Researcher: The target is a bacterial YCII-related domain-containing protein, with this sequence: MRVMVLVKATTESEAESAPPEWTAEMMQAMGRFNDDLREAGILLAAEGLQPSRHGKRVAFDGADRTVIDGPFAQTSELVAGYWLWEVRDMDEAVAWVKRCPNPMPVPSEIEIRPLYERRASD

The starting nanobody is: EVQLVESGGGLVQPGGSLRLSCVGSGRIFSNYPMGWYRQAPGQEPEFLARILSDGSTKYADSVKGRFTISRDLAKSTVYLQMDYLKPEDTAVYYCNAEYGFPLASAWGQGTQVTVSS

In silico complex, binder last:
Amino acid sequence: MRVMVLVKATTESEAESAPPEWTAEMMQAMGRFNDDLREAGILLAAEGLQPSRHGKRVAFDGADRTVIDGPFAQTSELVAGYWLWEVRDMDEAVAWVKRCPNPMPVPSEIEIRPLYERRASD
Amino acid sequence: EVQLVESGGGLVQPGGSLRLSCVGSGRIFSNYPMGWYRQAPGQEPEFLARILSDGSTKYADSVKGRFTISRDLAKSTVYLQMDYLKPEDTAVYYCNAEYGFPLASAWGQGTQVTVSS
């Protein structure tokens, strides 16, 4: 099954305020984790996202299309980055995420969301 | 912003050697996992080697024992030493840096390696 693995934003990721030395240590640990994912054949895709101040939303209301510039409210609902994984089940996905280094210099969350499957197979 | 420039490609005979270089610019280079990939025409990109900031390395089985990745932190440069080259090593070789979380990659423009008699 495929899962989207969403790194939830924090005040620090939105402000880009993580200390440089902490960032270096996190990047090394993340590199090892991503190599483990590749070696296991799990990693399908991954991207980091810029802070929401660089983003736009397009609001849909009837025929209206309104452009809303970032930054956006509700920081913990924003996404700072993502992976796409191929896993057996949600228990495997959770087990892998537990091995992930914290991507933030503060307590944070990673959200795991299954993709819709087009057929009753796999 | 991270920018990468590969060099050292060229024409070499089978059994020969080449050393590829990848020079980084922008932020502190020592903090990024660095890697080498190659792509032959009509094929998907192939992972070759990676070096982490602590100097630990990983190699694809296809090149283990023939290729060596190394880093010179003072010169912001990553090297790929390629020995005992074979015609099947002919490809464009790309340098890669993983500089964002969970993953953001920078890629060079590539350098051509041709192994031919």

How does it sit?

Modeller: Every structure and binding effect here is computed, so however believable, none is a measurement. Numbering runs sequentially along each chain, with no antibody scheme.

CDR1 and CDR2 lie along a target helix. The binder's Asn31 touches Ala24, Ser53 and Asp54 hydrogen-bond to Gln28, and Leu52 and Ser56 meet Arg32. Salt bridges join the binder's Asp54, Arg50, Lys58 and Glu98 to the target's Arg32, Asp35, Glu39 and Arg38, respectively. In CDR3, Phe101 lies against the target's Val7, Met26, Ala80, Pro103 and Met104, while Pro102 and Leu103 reach its strands.

Researcher: Call the best design so far the template. What comes of tyrosine in place of its Asp54, with isoleucine in place of Pro102?

Modeller: A predicted loss. Asp54 holds the target's Gln28 and Arg32, while Pro102 rests on Val7, Gly81, Tyr82 and Trp83 and makes a backbone hydrogen bond to Asn34. The new design has no reliable pose, and either swap could be responsible.

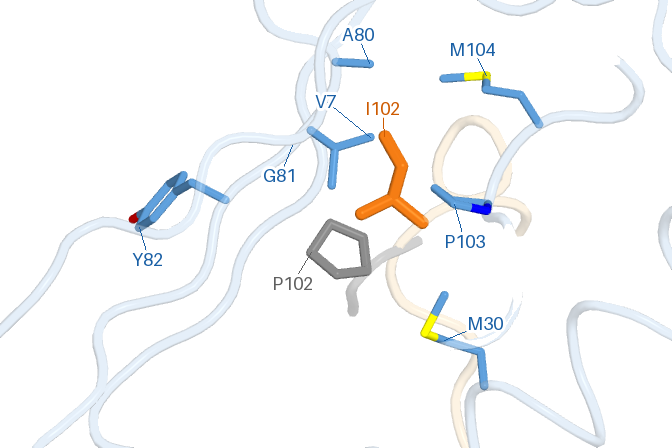
Isoleucine in place of Pro102 near the target's Val7, Gly81 and Tyr82, with the old side chain gray, the new orange and target residues blue. In every panel, a dashed line is a polar contact in that particular model; the discussion ignores those that don't recur across predictions.

Researcher: And isoleucine in place of Asn31, with glutamate in place of Gly100?

Modeller: Predicted affinity falls. Asn31 touches the target's Ala24, and Gly100 only grazes Met27. Glutamate adds charge and bulk where there was no side chain, but the pose is too uncertain to blame either swap.

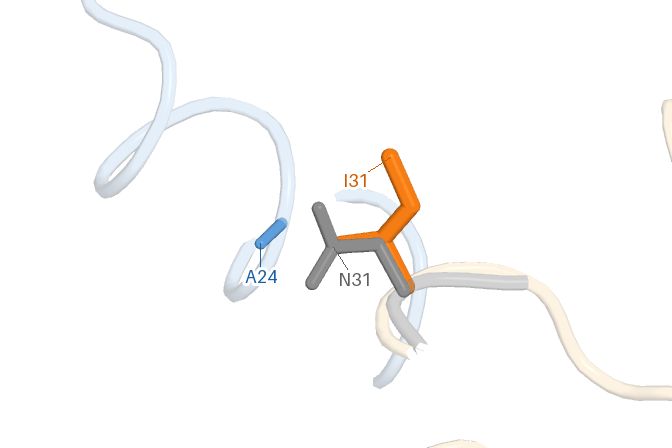
Isoleucine in place of Asn31, laid onto the template's pose by the target's Ala24.

Researcher: What about proline in place of Ser53?

Modeller: That is predicted to boost binding greatly. Serine's hydrogen bond to the target's Gln28 gives way to packing against the same residue. The binder's Pro33 also gains contact with Met27, Leu52 with Gly31, and Asp54 adds a backbone hydrogen bond to Gln28. Proline's rigid ring may shape CDR2 to fit the helix. This becomes the template.

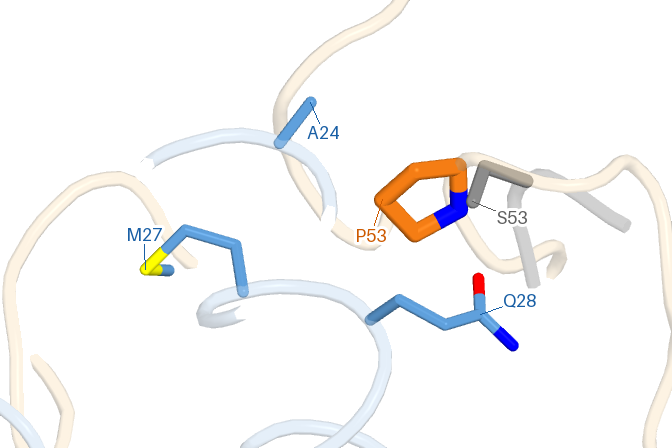
Proline in place of Ser53, beside the target's Ala24, Met27 and Gln28.

Researcher: How about valine in place of Phe101 and methionine in place of Pro102?

Modeller: Predicted affinity falls sharply. Valine keeps the target's Pro103 and meets Trp22 and Met30, but loses Val7, Met26, Ala80 and Met104. Methionine gives up proline's contacts for a backbone bond with Gly48, and Asp54 loses its salt bridge. Together the swaps seem to unseat the CDR3 tip.

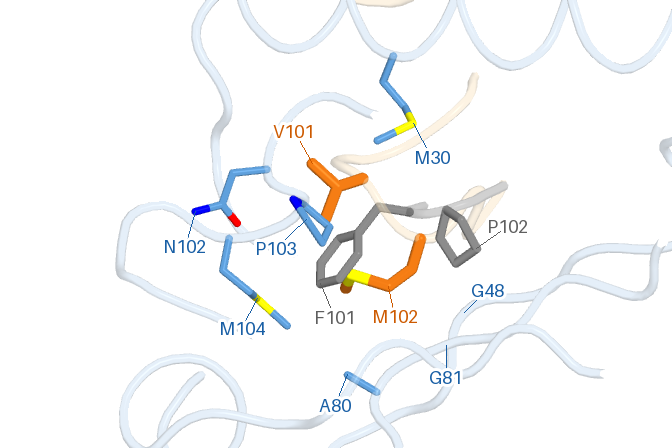
Valine in place of Phe101 and methionine in place of Pro102, near the target's Met30, Gly48 and Pro103.

Researcher: Suppose histidine goes in place of Pro53, and asparagine in place of Pro102?

Modeller: A large predicted loss, with no dependable pose. The template's prolines lie against the target's Gln28 and its strands. Removing both may loosen two loops at once, though their effects can't be separated.

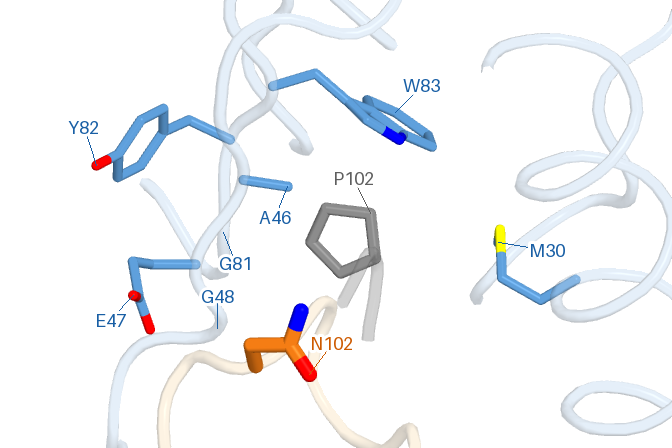
Asparagine in place of Pro102, laid onto the template's pose near the target's Gly81, Tyr82 and Trp83.

Researcher: And leucine in place of Pro102, alone?

Modeller: It is expected to reduce affinity substantially. Leucine touches only the target's Met104, losing the strand contacts and the Asn34 bond, and Phe101 leaves Ala80. Since leucine is also hydrophobic, proline's compact shape and backbone constraint are probably what matter.

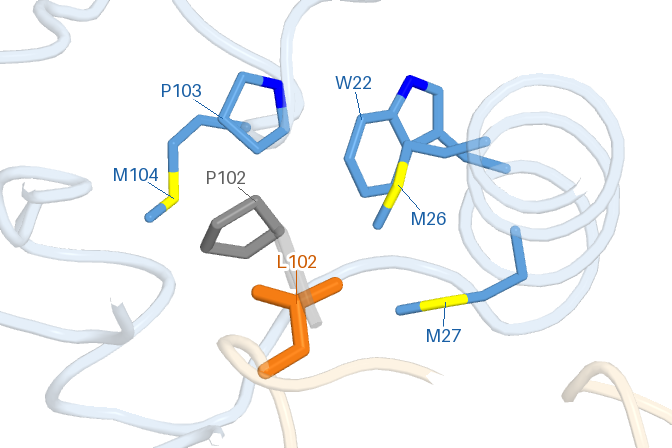
Leucine in place of Pro102 near the target's Met26 and Met104, with the old binder laid onto the new pose.

Researcher: What does glutamine in place of Asp54 do?

Modeller: Predicted affinity rises. Glutamine keeps the packing and backbone bond with the target's Gln28, but drops aspartate's other hydrogen bond there and the Arg32 salt bridge. The binder's Ser56 gains a bond to Gln28. The contacts don't fully explain the gain, but that salt bridge appears dispensable. Gln54 joins the template.

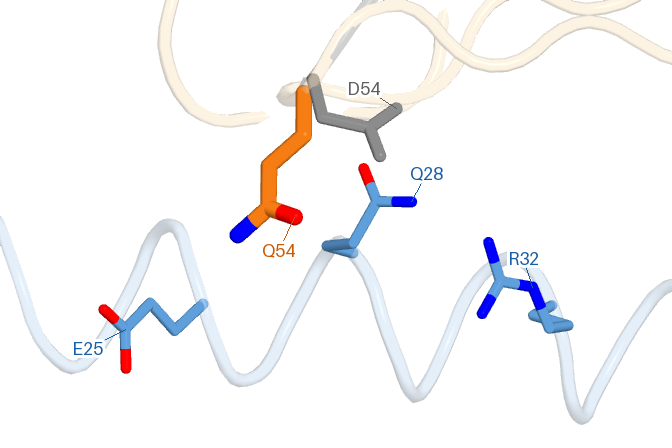
Glutamine in place of Asp54, near the target's Glu25, Gln28 and Arg32.

Researcher: Take arginine in place of Lys58, with serine in place of Leu103.

Modeller: The pair is predicted to diminish binding greatly, and no trustworthy pose emerges. Lys58 touches the target's Asp35 and pairs with Glu39; Leu103 covers Ala46 and bonds backbone to backbone with Glu47 and Gly48. Arginine preserves the charge while serine removes hydrophobic bulk, which makes serine a suspect, though unproven.

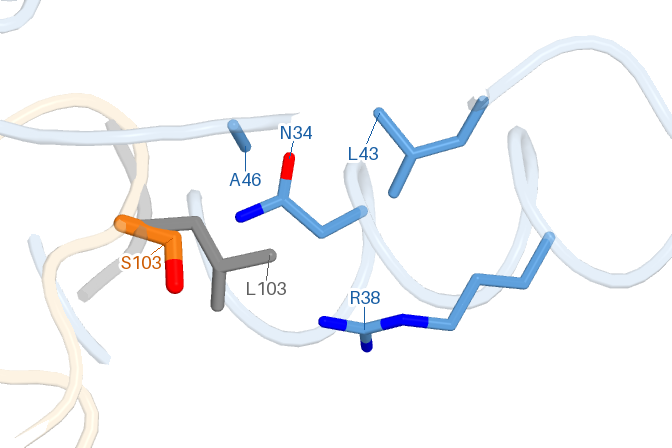
Serine in place of Leu103, near the target's Asn34, Leu43 and Ala46.

Researcher: What happens with serine back in place of Pro53?

Modeller: Predicted affinity falls steeply. Proline by now rests on the target's Met27 and Gln28. Serine touches and hydrogen-bonds to Gln28, but both it and the binder's Pro33 lose Met27. The ring's fit seems worth more than the hydrogen bond.

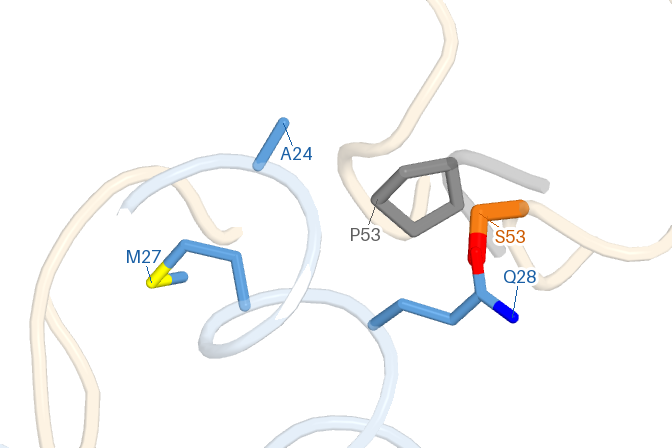
Serine in place of Pro53, beside the target's Ala24, Met27 and Gln28.

Researcher: And phenylalanine in place of both Ser30 and Leu103?

Modeller: A large predicted loss. Ser30 only brushes the target's Ala24, whereas Leu103 lies tight against the strand at Ala46. An aromatic ring could crowd that spot, but with two swaps and an uncertain pose, the cause stays open.

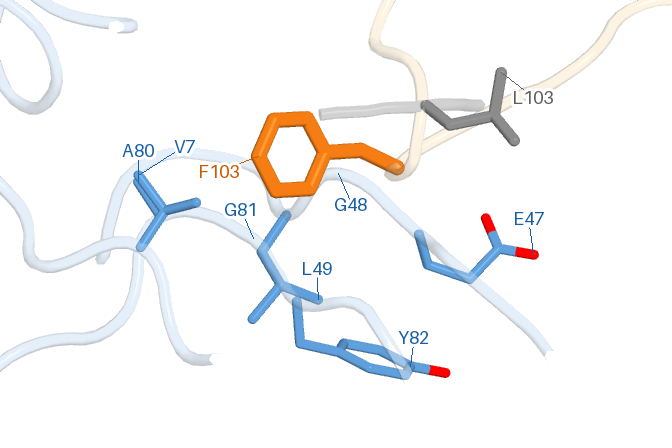
Phenylalanine in place of Leu103, laid onto the template's pose near the target's Glu47, Gly48 and Tyr82.

Researcher: How does isoleucine in place of Leu52 fare?

Modeller: It is expected to reduce affinity severely, and the design has no convincing pose. Leucine nestles against the target's Gln28, Gly31 and Arg32, where glycine lets it approach the helix closely. Isoleucine is the same size but branches nearer the backbone, which may spoil that fit.

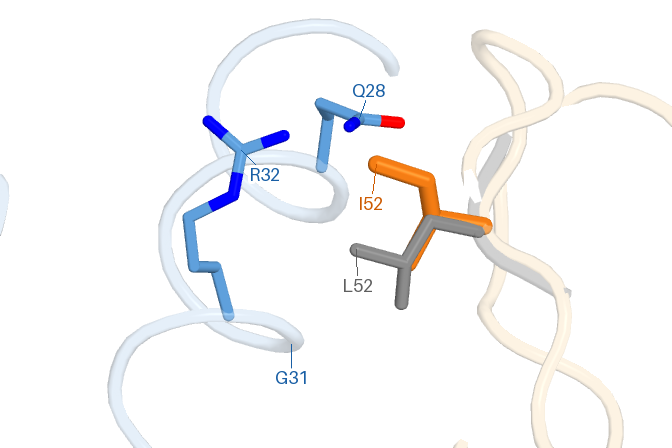
Isoleucine in place of Leu52, laid onto the template's pose by the target's Gln28, Gly31 and Arg32.

Researcher: What about asparagine in place of Glu98?

Modeller: Predicted affinity falls a long way. Glutamate forms a salt bridge with the target's Arg38, which the shorter, neutral asparagine cannot. No reliable pose confirms the cause, but the charge may matter especially because the binder's Arg50 also lies close to Arg38.

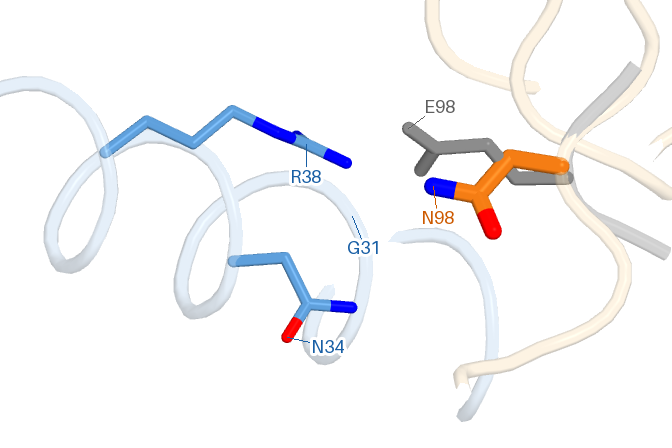
Asparagine in place of Glu98, laid onto the template's pose near the target's Asn34 and Arg38.

Researcher: Consider leucine in place of Asn31, with isoleucine in place of Leu103.

Modeller: A predicted gain. Asparagine now only skims the target's Pro20, Ala24 and Met27, whereas leucine settles on Pro20. Isoleucine keeps Ala46 and the Gly48 backbone bond and adds Asn34, though the Glu47 bond drops out and the binder's Pro102 leaves Val7. Better nonpolar packing at either site could explain it. Both swaps enter the template.

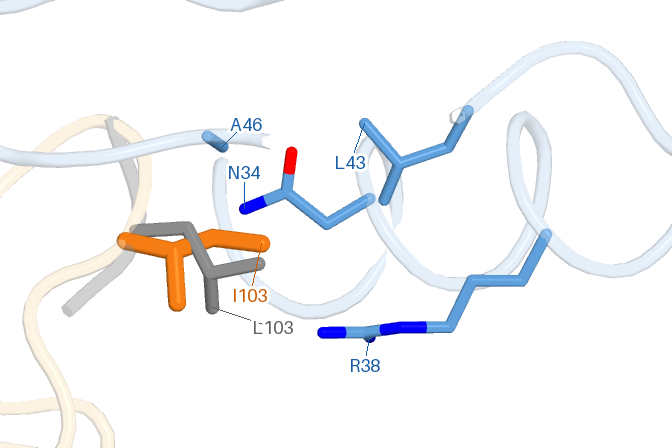
Isoleucine in place of Leu103, near the target's Asn34, Leu43 and Ala46.

Researcher: And asparagine in place of Leu31, with serine in place of Pro53?

Modeller: That is predicted to diminish binding markedly. Leucine touches the target's Pro20, and proline Ala24, Met27 and Gln28; neither replacement keeps a steady contact. The binder's Tyr32 and Pro33 lose Met27, and Ser56 loses Gln28. Ser53 alone already gives a large predicted loss, so this says little about position 31.

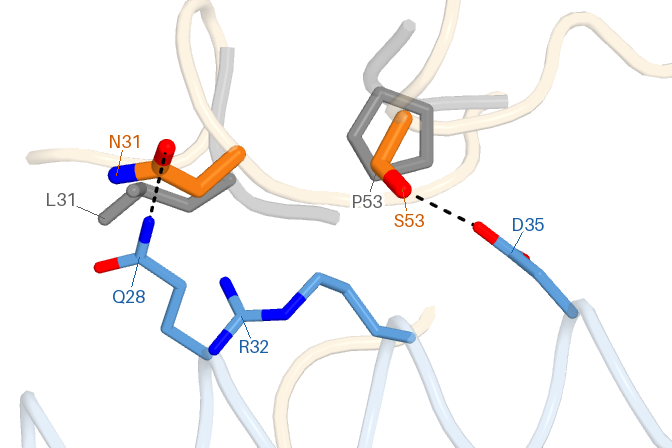
Serine in place of Pro53 and asparagine in place of Leu31, with the target's Gln28, Arg32 and Asp35, and the old binder laid onto the new pose.

Researcher: What of leucine in place of Phe29 and methionine in place of Phe101?

Modeller: They are expected to enhance affinity. Position 29 has no lasting target contact before or after. Methionine keeps the target's Val7, Pro103 and Met104 but loses Met26 and Ala80, so the contacts don't explain the gain. Its flexibility may suit the hydrophobic patch, or Leu29 may act indirectly. The template takes both.

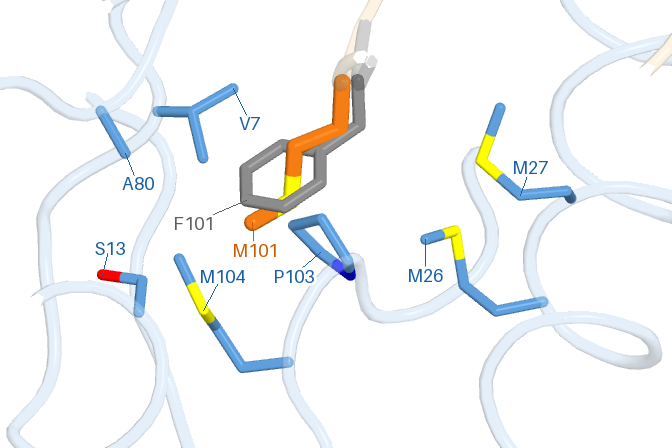
Methionine in place of Phe101, near the target's Val7, Pro103 and Met104.

Researcher: How about isoleucine in place of Tyr99 and tyrosine in place of Ile103?

Modeller: A large predicted loss. Neither residue at 99 steadily touches the target. Tyrosine at 103 keeps Asn34, Ala46 and the Gly48 bond, losing only the Glu47 backbone bond that the template has regained. That seems too little to explain the result; crowding or a change in CDR3's own structure could contribute.

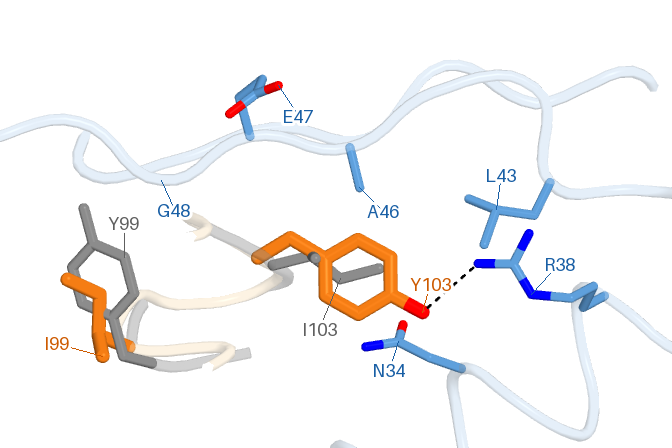
Tyrosine in place of Ile103 and isoleucine in place of Tyr99, with the target's Asn34, Ala46, Glu47 and Gly48.

Researcher: And lysine in place of Arg50?

Modeller: Predicted affinity falls. Lysine keeps the salt bridge to the target's Asp35 and remains near the like charge of Arg38, but loses arginine's packing on Asp35. The binder's Lys58 also stops packing against Glu39. Arginine's broad, flat end apparently offers more than charge.

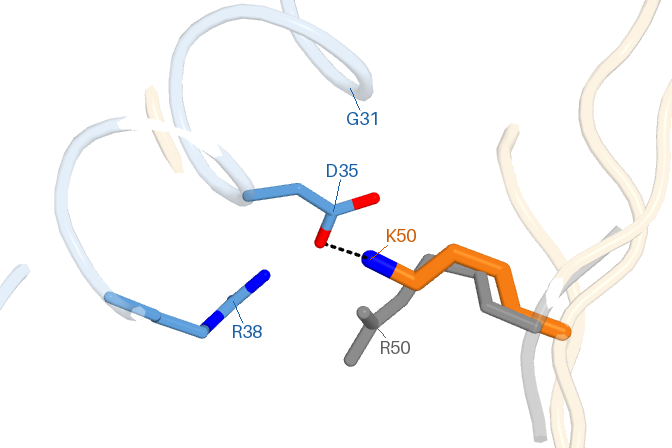
Lysine in place of Arg50, near the target's Gly31, Asp35 and Arg38.

Researcher: Which design comes out best overall?

Modeller: The template carrying Leu29, Leu31, Pro53, Gln54, Met101 and Ile103, with a confidently modelled interface and a large predicted gain over the start. Its sequence is: EVQLVESGGGLVQPGGSLRLSCVGSGRILSLYPMGWYRQAPGQEPEFLARILPQGSTKYADSVKGRFTISRDLAKSTVYLQMDYLKPEDTAVYYCNAEYGMPIASAWGQGTQVTVSS

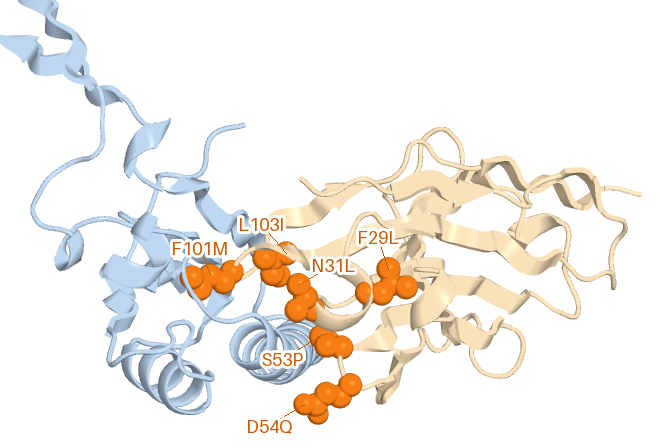
The final complex, with the target pale blue, the binder pale orange and side chains that differ from the start as orange spheres.

Researcher: So what does this target want from a binder?

Modeller: Along the target's helix from Met27 to Arg32, the predictions favor close packing: leucine at binder position 52 and rigid proline at 53, with Tyr32 and Pro33 alongside and neutral Gln54 and Ser56 bonding to Gln28. Farther along, they favor complementary charges, with the binder's Arg50 facing Asp35, Glu98 facing Arg38 and, less directly tested, Lys58 facing Glu39.

In CDR3, they favor proline at 102 against the strands, a sizeable hydrophobic residue at 101 by Val7 and Met104, and an aliphatic one at 103 over Ala46, its backbone paired with Gly48. Met101, Ile103, Leu29 and Leu31 arrive in pairs, so their individual value is uncertain.

The predictions argue against replacing Pro53 or Pro102, neutralizing Glu98 and, more tentatively, putting serine or an aromatic ring at 103. Even conservative swaps, isoleucine at 52 or lysine at 50, bring predicted losses, so shape appears to matter alongside charge and hydrophobicity.